The surface covered by the binder was mostly a cluster of loops, rich in tryptophan, serine and methionine, with helices at its edges. It belonged to a flavodoxin-like domain-containing protein from Lactobacillaceae.

Target sequence: MQKLILGILAIMGVFSFNSKRNNVQADIVKDNGKNLIIYVSWSGSTEEAAKAIQKYTQADIVELKPQKAYPKDYDNLVKVADNQRLKNIHPAIKTKIKDFSSYQTVYVGFPTWWHQPPMIIYSLFDKYDFNGKTIIPFTTSMSDSIEKSMPEMKELAEKDNAKIITGFRYNMNNKSLEKYLVKNKLIK

The starting design was a 65-residue minibinder: LGEEGKKAYEYYLQYLKDNFPESSNQYKNAKAIVERMWDIAEKDPSITDEEFIQALKFLFDFGSL

Co-folded model of the target and the binder:
């Protein structure tokens, strides 16, 4: 196990992000509140999901970065993720979100780590008040649906008296993303 | 590595092809890790099929890159 995890550095398909995205345009549902996308991403997969949502929703977008950057190698990332999860550590957040109170609908995106959100998502809810907002979780995962993270996301939303919608797992299928957004009246 | 290690390797590479566009970050990153795990396991005769299979399961259970 340790030997195999070790050398998984920097082969993060940094390069060819993607050129063949489905550019189906959908009408934007106007509301008087701003929409925000907050996401954490290690290798770019959750960033791809966040950018796809932004294309359909025109929401403002912000990357959630920890004060201490995640390790760039997989082996040390897993050690950090395990330590934070097992010790209930909420890492400090570097990112500052201007005018957070002005957003009514907030998409919260993360890679699924160990069948739940990364602990930095707890730090997000520690630092910002979600009272009265609608939260839409989204995740990327090689295997887990958003349902694995919904118990934790529901608990966080309930503590802040926020509304939460069952989120989605982005799987690089923008037609399925569009259908989710229409079904939940997040776009027309 | 033996037969079971090879079957697991081929299974997870095929899983990636079936579930992700080859141009996506999810595919490229996961494939690179799986292939590097294979390369390490082939070069180290102390690594058993069981250990290799558990490392692949661990990667996919961790969840996302």
């Amino acid at each position: 196990m340790q030997k195999l995890i070790l050398g998984i550095l920097a082969i993060m398909g940094v390069f060819s992000f993607n050129s063949k995205r489905n550019n189906v345009q959908a009408d934007i549902v106007k509301d008087n509140g701003k929409n925000l996308i907050i996401y954490v991403s290690w290798s770019g997969s959750t960033e791809e999901a966040a950018k796809a949502i932004q294309k359909y929703t025109q929401a403002d977008i912000v990357e959630l970065k920890p004060q201490k950057a995640y390790p760039k190698d997989y082996d040390n990332l897993v050690k950090v993720a395990d330590n934070q999860r097992l010790k209930n550590i909420h890492p400090a957040i570097k990112t500052k979100i201007k005018d957070f109170s002005s957003y009514q609908t907030v998409y919260v995106g993360f890679p699924t780590w160990w069948h739940q959100p990364p602990m930095i998502i707890y730090s997000l809810f520690d630092k910002y008040d979600f009272n009265g907002k609608t939260i839409i979780p989204f995740t990327t995962s090689m295997s887990d649906s958003i349902e694995k993270s919904m118990p934790e996301m529901k608990e966080l939303a309930e503590k802040d008296n926020a509304k939460i919608i069952t989120g989605f797992r982005y799987n690089m299928n923008n037609k399925s993303l569009e259908k989710y957004l229409v079904k939940n009246k997040l776009i027309k | 590595l033996g037969e079971e290690g090879k079957k697991a390797y081929e299974y997870y590479l095929q899983y990636l092809k079936d579930n992700f566009p080859e141009s996506s970050n999810q595919y490229k990153n996961a494939k690179a890790i799986v292939e590097r795990m294979w390369d390490i396991a082939e070069k180290d005769p102390s690594i058993t099929d069981e250990e290799f299979i558990q490392a692949l399961k661990f990667l996919f259970d961790f969840g996302s890159l």

Its third helix and short tail lay against the target's Trp42, Tyr74, Trp114 and Met142, while its second helix met Ser43 and Glu48. All structures, and the effect of every change, came from computational prediction rather than measurement. Each design was built on, and compared with, the best one so far, called the reference.

## Design 1: S64T

Ser64, in the binder's tail, packed against the target's Pro111 and hydrogen-bonded with Thr112, Trp113 and Thr140. With threonine there, predicted affinity was lower, and no reliable pose emerged. Threonine keeps the hydroxyl but adds a methyl group, for which there may have been no room.

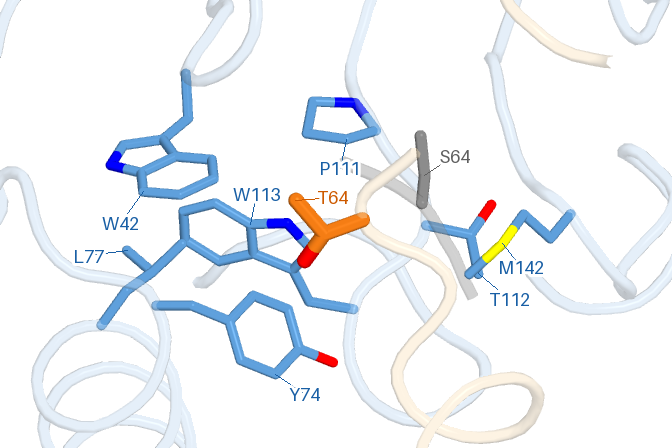
S64T near Pro111, Thr112 and Trp113, with the old side chain gray, the new one orange and target residues blue. These views use one predicted model apiece and draw its polar contacts as dashes; the text goes by what most predictions agree on, which may be fewer bonds.

## Design 2: L65I

The binder's last residue, Leu65, rested on the target's Trp42 and Tyr74, and its backbone hydrogen-bonded to Ser43. Isoleucine reduced predicted binding and left the binder's placement uncertain. The two side chains are equally large, so shape probably mattered: isoleucine branches closer to the backbone.

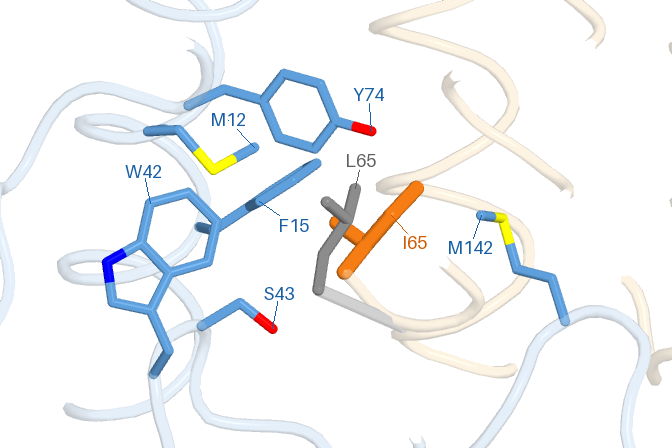
L65I beside the target's Trp42, Ser43 and Tyr74.

## Design 3: F60Y+L65F

Here Leu65 changed together with Phe60, a third-helix residue that packed on the target's Met142 and made a backbone hydrogen bond to Ser143. The pair was predicted to bind more weakly, without a dependable pose. Either the added hydroxyl or the bulkier ring could have been responsible.

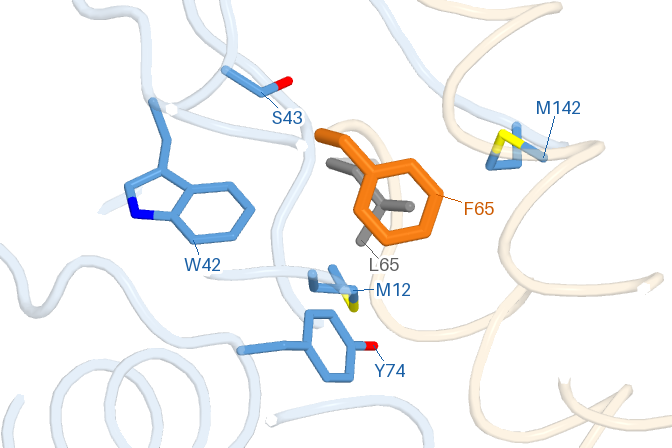
L65F with the target's Trp42, Tyr74 and Met142.

## Design 4: F60T

This time Phe60, the ring against the target's Met142, was replaced alone. Predicted affinity fell, and the complex could not be modelled with confidence. A small polar side chain presumably could not cover the methionine as phenylalanine had.

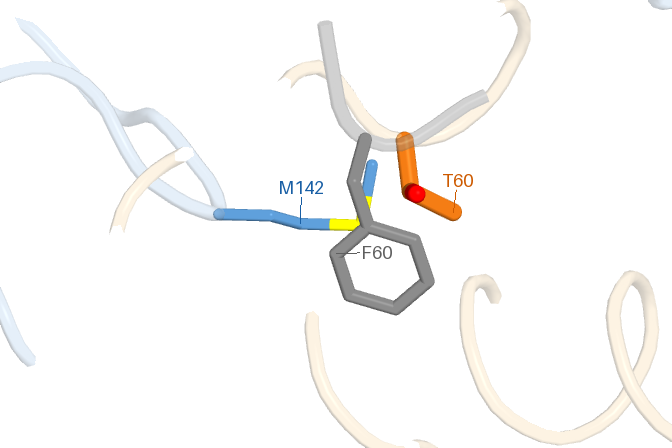
F60T next to the target's Met142, with the variant overlaid on the earlier pose.

## Design 5: S64D

Aspartate took the place of Ser64, the binder's hydrogen-bond partner for the target's Thr140. Predicted binding was reduced, and the pose was again uncertain. Aspartate is larger than serine, and its charge would be costly to bury in an enclosed site.

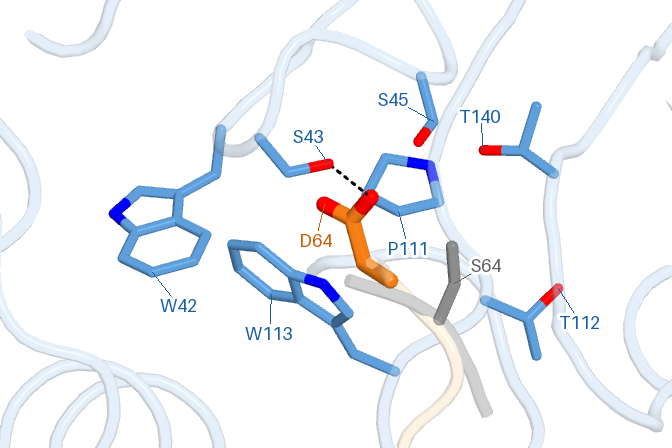
S64D among the target's Pro111, Thr112, Trp113 and Thr140.

## Design 6: F20H

Phe20, in the loop after the binder's first helix, only grazed the target's Ser141, Met142 and Arg169. With histidine, predicted affinity was much higher, and this design became the reference.

His20 packed on Met142 and hydrogen-bonded to its backbone and to Asn171. The likely advantage was a ring that could both pack and engage polar groups. Elsewhere, the binder's Leu16, Asn19 and Gln54 gained contacts with Met142, Asn171 and Met1, respectively, while its Asn29 and Phe60 lost hydrogen bonds to the Ser43 backbone and to Ser143.

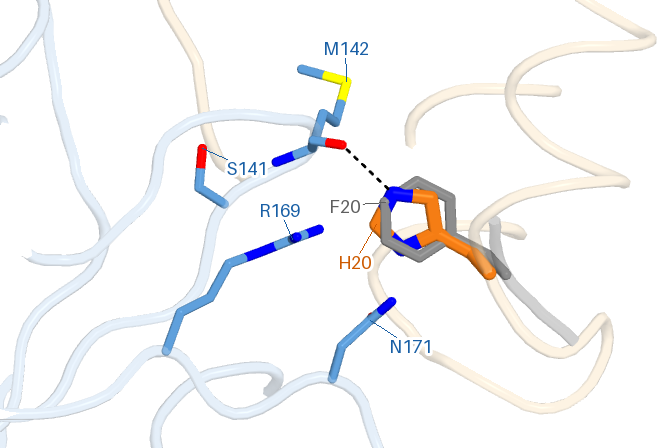
F20H with the target's Ser141, Met142, Arg169 and Asn171.

## Design 7: S64Y

The binder's Ser64, now packed against both Pro111 and Thr112 of the target, became tyrosine. The design was predicted to bind far more weakly and had no convincing pose. A large ring probably could not fit where serine had.

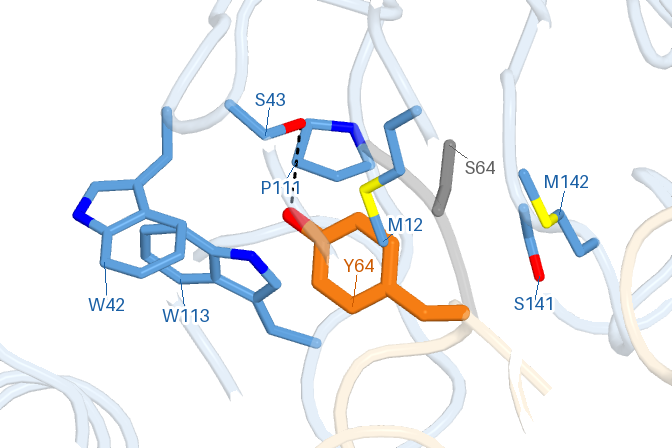
S64Y near the target's Trp42, Pro111, Trp113 and Met142.

## Design 8: K28P

Lys28, in the binder's second helix, made only glancing contact with the target's Phe15. Proline sharply reduced predicted binding, leaving the pose unresolved. So small a contact hardly explained this. More likely, proline, which lacks a backbone amide hydrogen, disturbed the helix.

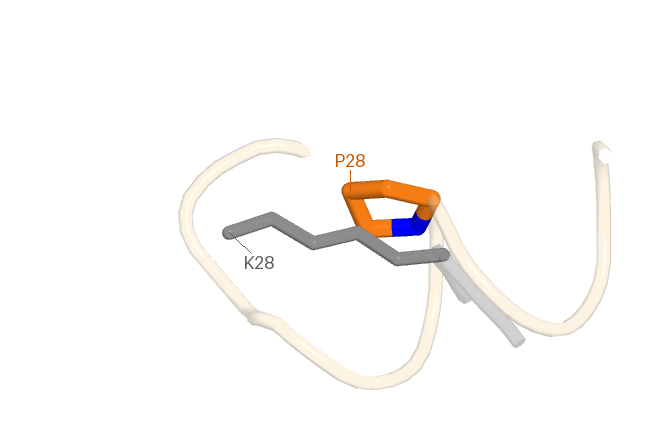
K28P, with the variant overlaid on the earlier pose and no target residue close enough to draw.

## Design 9: F58R

Phe58, in the binder's third helix, packed against the target's Ile5, Val78 and Trp114. Arginine improved predicted binding and was carried forward. Arg58 kept only the Trp114 contact, so the contacts alone did not explain the gain. Its positive charge may have suited the target's nearby Asp82.

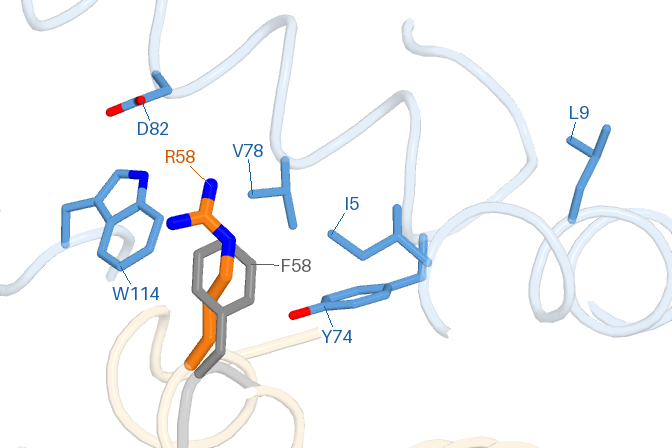
F58R with the target's Ile5, Val78, Asp82 and Trp114.

## Design 10: L65N

Asparagine replaced the binder's Leu65, which lay against the target's Trp42 and Tyr74. Predicted affinity dropped steeply, and no trustworthy pose was found. A polar amide was probably a poor partner for those rings. Taken with isoleucine, this suggested a need for both leucine's shape and its hydrophobicity.

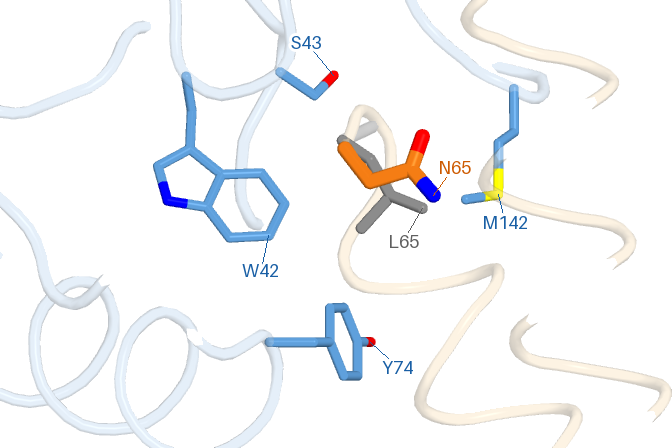
L65N beside the target's Trp42, Ser43 and Tyr74.

## Design 11: R58L

The binder's Arg58, resting on the target's Trp114, was exchanged for leucine. This design was predicted to bind more weakly. Leu58 still packed on Trp114, which hinted that arginine offered something beyond packing, perhaps its charge.

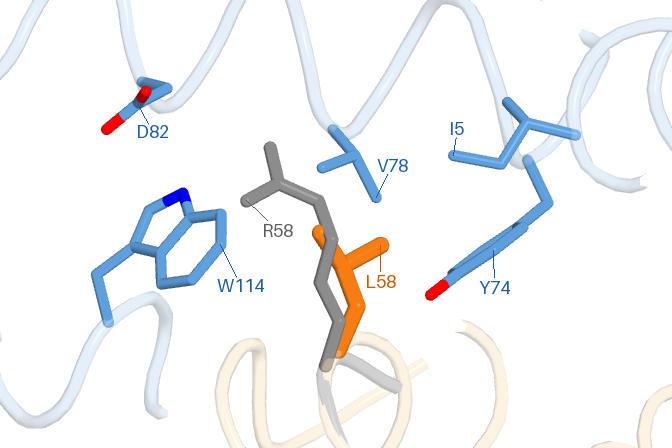
R58L near the target's Val78, Asp82 and Trp114.

## Design 12: N29H+S46Y

Asn29, in the binder's second helix, hydrogen-bonded with the target's Ser43, whereas Ser46 sat in a binder loop with no lasting target contact. Together the changes raised predicted affinity, and both entered the reference.

His29 packed on Ser43 instead of hydrogen-bonding, Tyr46 made no consistent contact, and the binder's Ser64 gained packing against Ser141. Neither change was tested alone, so the credit could not be assigned.

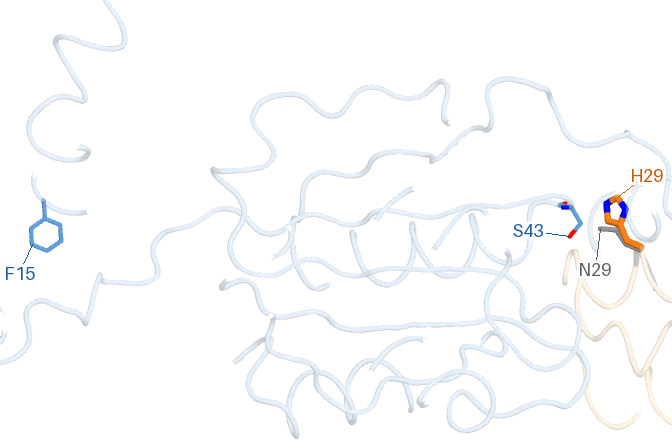
N29H with the target's Phe15 and Ser43.

## Design 13: R58F

In the current reference, the binder's Arg58 formed a salt bridge with the target's Asp82 as well as packing on Trp114. Returning to phenylalanine lowered predicted affinity. The ring regained Ile5 and Val78 and kept Trp114, but could not pair with Asp82. Both hydrophobic alternatives had now trailed arginine, supporting a role for charge.

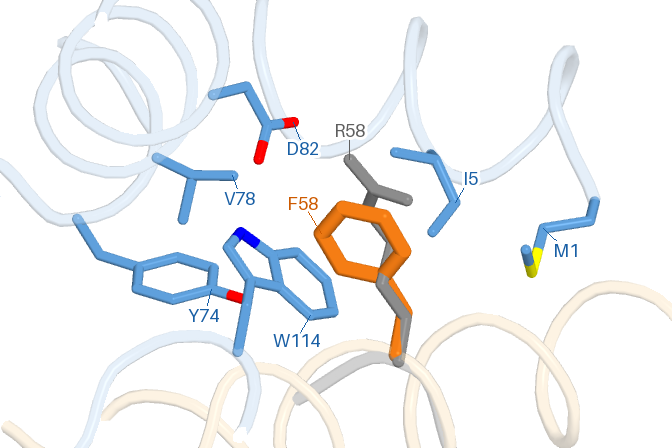
R58F near the target's Ile5, Val78, Asp82 and Trp114, with the old binder overlaid on the new pose.

## Design 14: F62N+S64K

The binder's Phe62 nestled among the target's Tyr74, Leu77, Val78, Ala81, Trp113 and Trp114, and shared a backbone hydrogen bond with Trp114. Ser64 contacted the Pro111 and Thr140 loops. Replacing both greatly reduced predicted binding, with no credible pose. Emptying a hydrophobic pocket and forcing lysine into a serine's place were both plausible causes, and could not be separated.

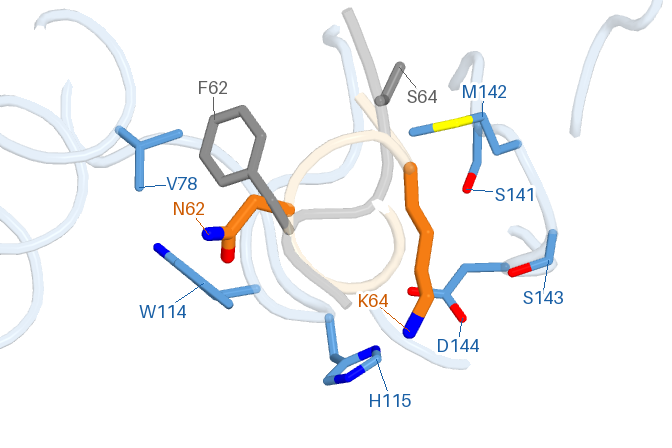
F62N+S64K near the target's Val78, Trp114 and Met142, with the variant overlaid on the earlier pose.

## Design 15: N25F

Asn25, early in the binder's second helix, packed against the target's Ser43, Gly44 and Glu48, hydrogen-bonding to the Gly44 backbone and to Glu48. With phenylalanine, predicted affinity was far lower and the binding mode unclear. The ring could not reproduce the amide's hydrogen bonds and may have crowded this polar patch.

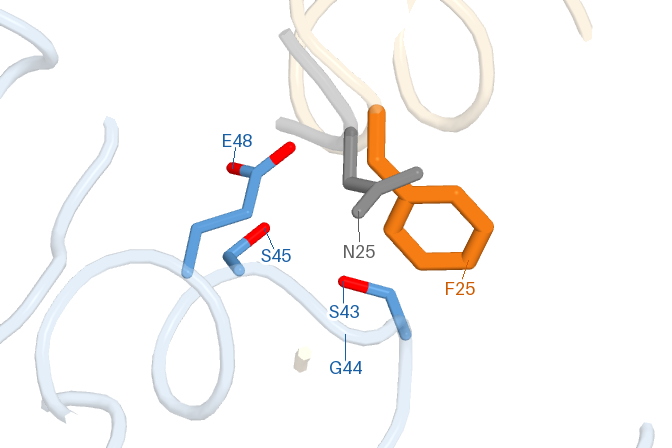
N25F by the target's Ser43, Gly44, Ser45 and Glu48, with the variant overlaid on the earlier pose.

## Design 16: Q26M

Its neighbor in the binder, Gln26, packed on the target's Ser45 and Met142 and made a backbone hydrogen bond to Ser45. The methionine version was predicted to bind more tightly and became the reference. Met26 kept those contacts and also reached Thr140 and Ser141. A flexible, nonpolar side chain of similar length apparently filled this space better.

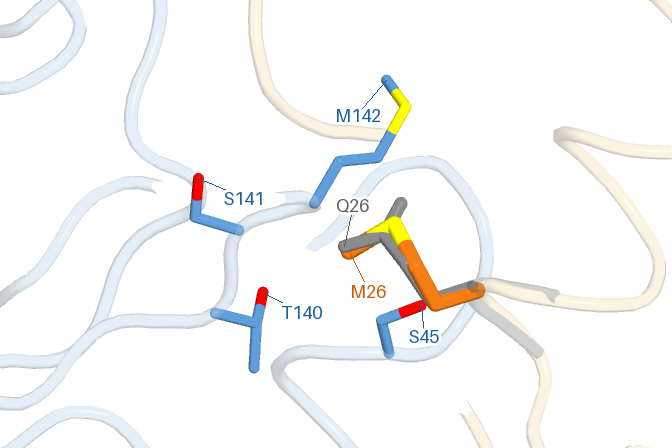
Q26M with the target's Ser45, Thr140, Ser141 and Met142.

## Design 17: I40E

Ile40, farther along the binder's second helix, had no persistent contact with the target. Glutamate left predicted binding essentially unchanged and was not adopted. Glu40 likewise stayed off the interface, which probably explained the tolerance, although the binder's Asn25 lost its packing on the target's Ser45.

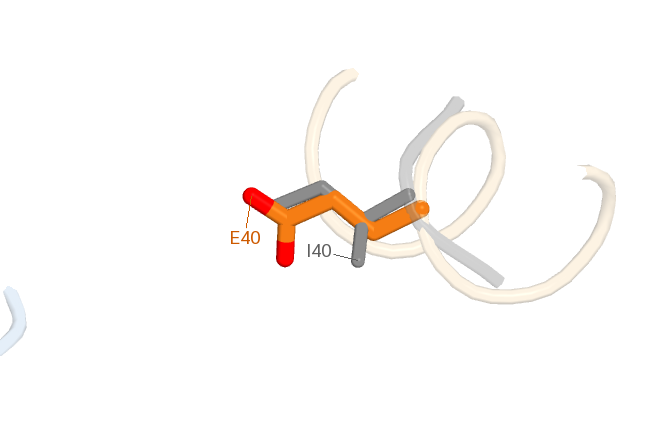
I40E, with no target residue close enough to draw.

## What this target wanted

The best design overall was design 16, carrying F20H+Q26M+N29H+S46Y+F58R. Its interface was confidently modelled, and its predicted affinity was much higher than at the start.

Final sequence: LGEEGKKAYEYYLQYLKDNHPESSNMYKHAKAIVERMWDIAEKDPYITDEEFIQALKRLFDFGSL

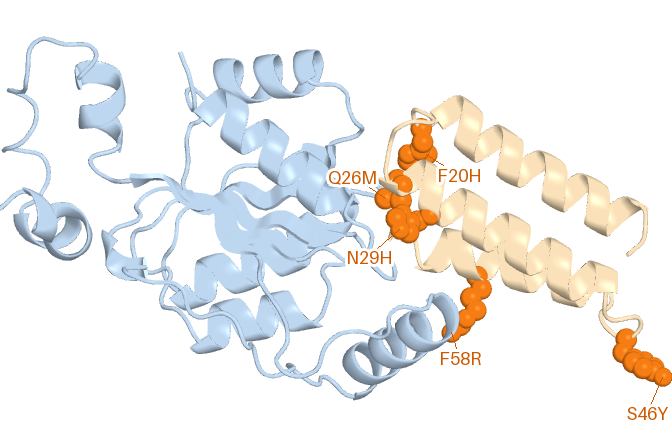
The final complex, with the target pale blue, the binder pale orange and the changed side chains as orange spheres.

The predictions favored keeping the binder's C-terminal segment, whose backbone hydrogen-bonded to the target's loops. They preferred a small serine at position 64, leucine at 65 against Trp42, and phenylalanine at 60 against Met142. Phe62 filled the hydrophobic pocket between Tyr74 and Trp114, although it was never changed alone.

Around that core, they favored a hydrogen-bonding ring at binder position 20 for Met142 and Asn171, a small amide at 25 for Gly44 and Glu48, methionine at 26 against the Met142 loop, and arginine at 58 beside Asp82 and Trp114. His29 and Tyr46 were supported only as a pair.

The changes to avoid, by these predictions, were anything larger than serine at 64, a differently branched or polar side chain at 65, a small polar one at 60, a bulky hydrophobe at 25, proline at 28, and a hydrophobic residue in place of the charge at 58.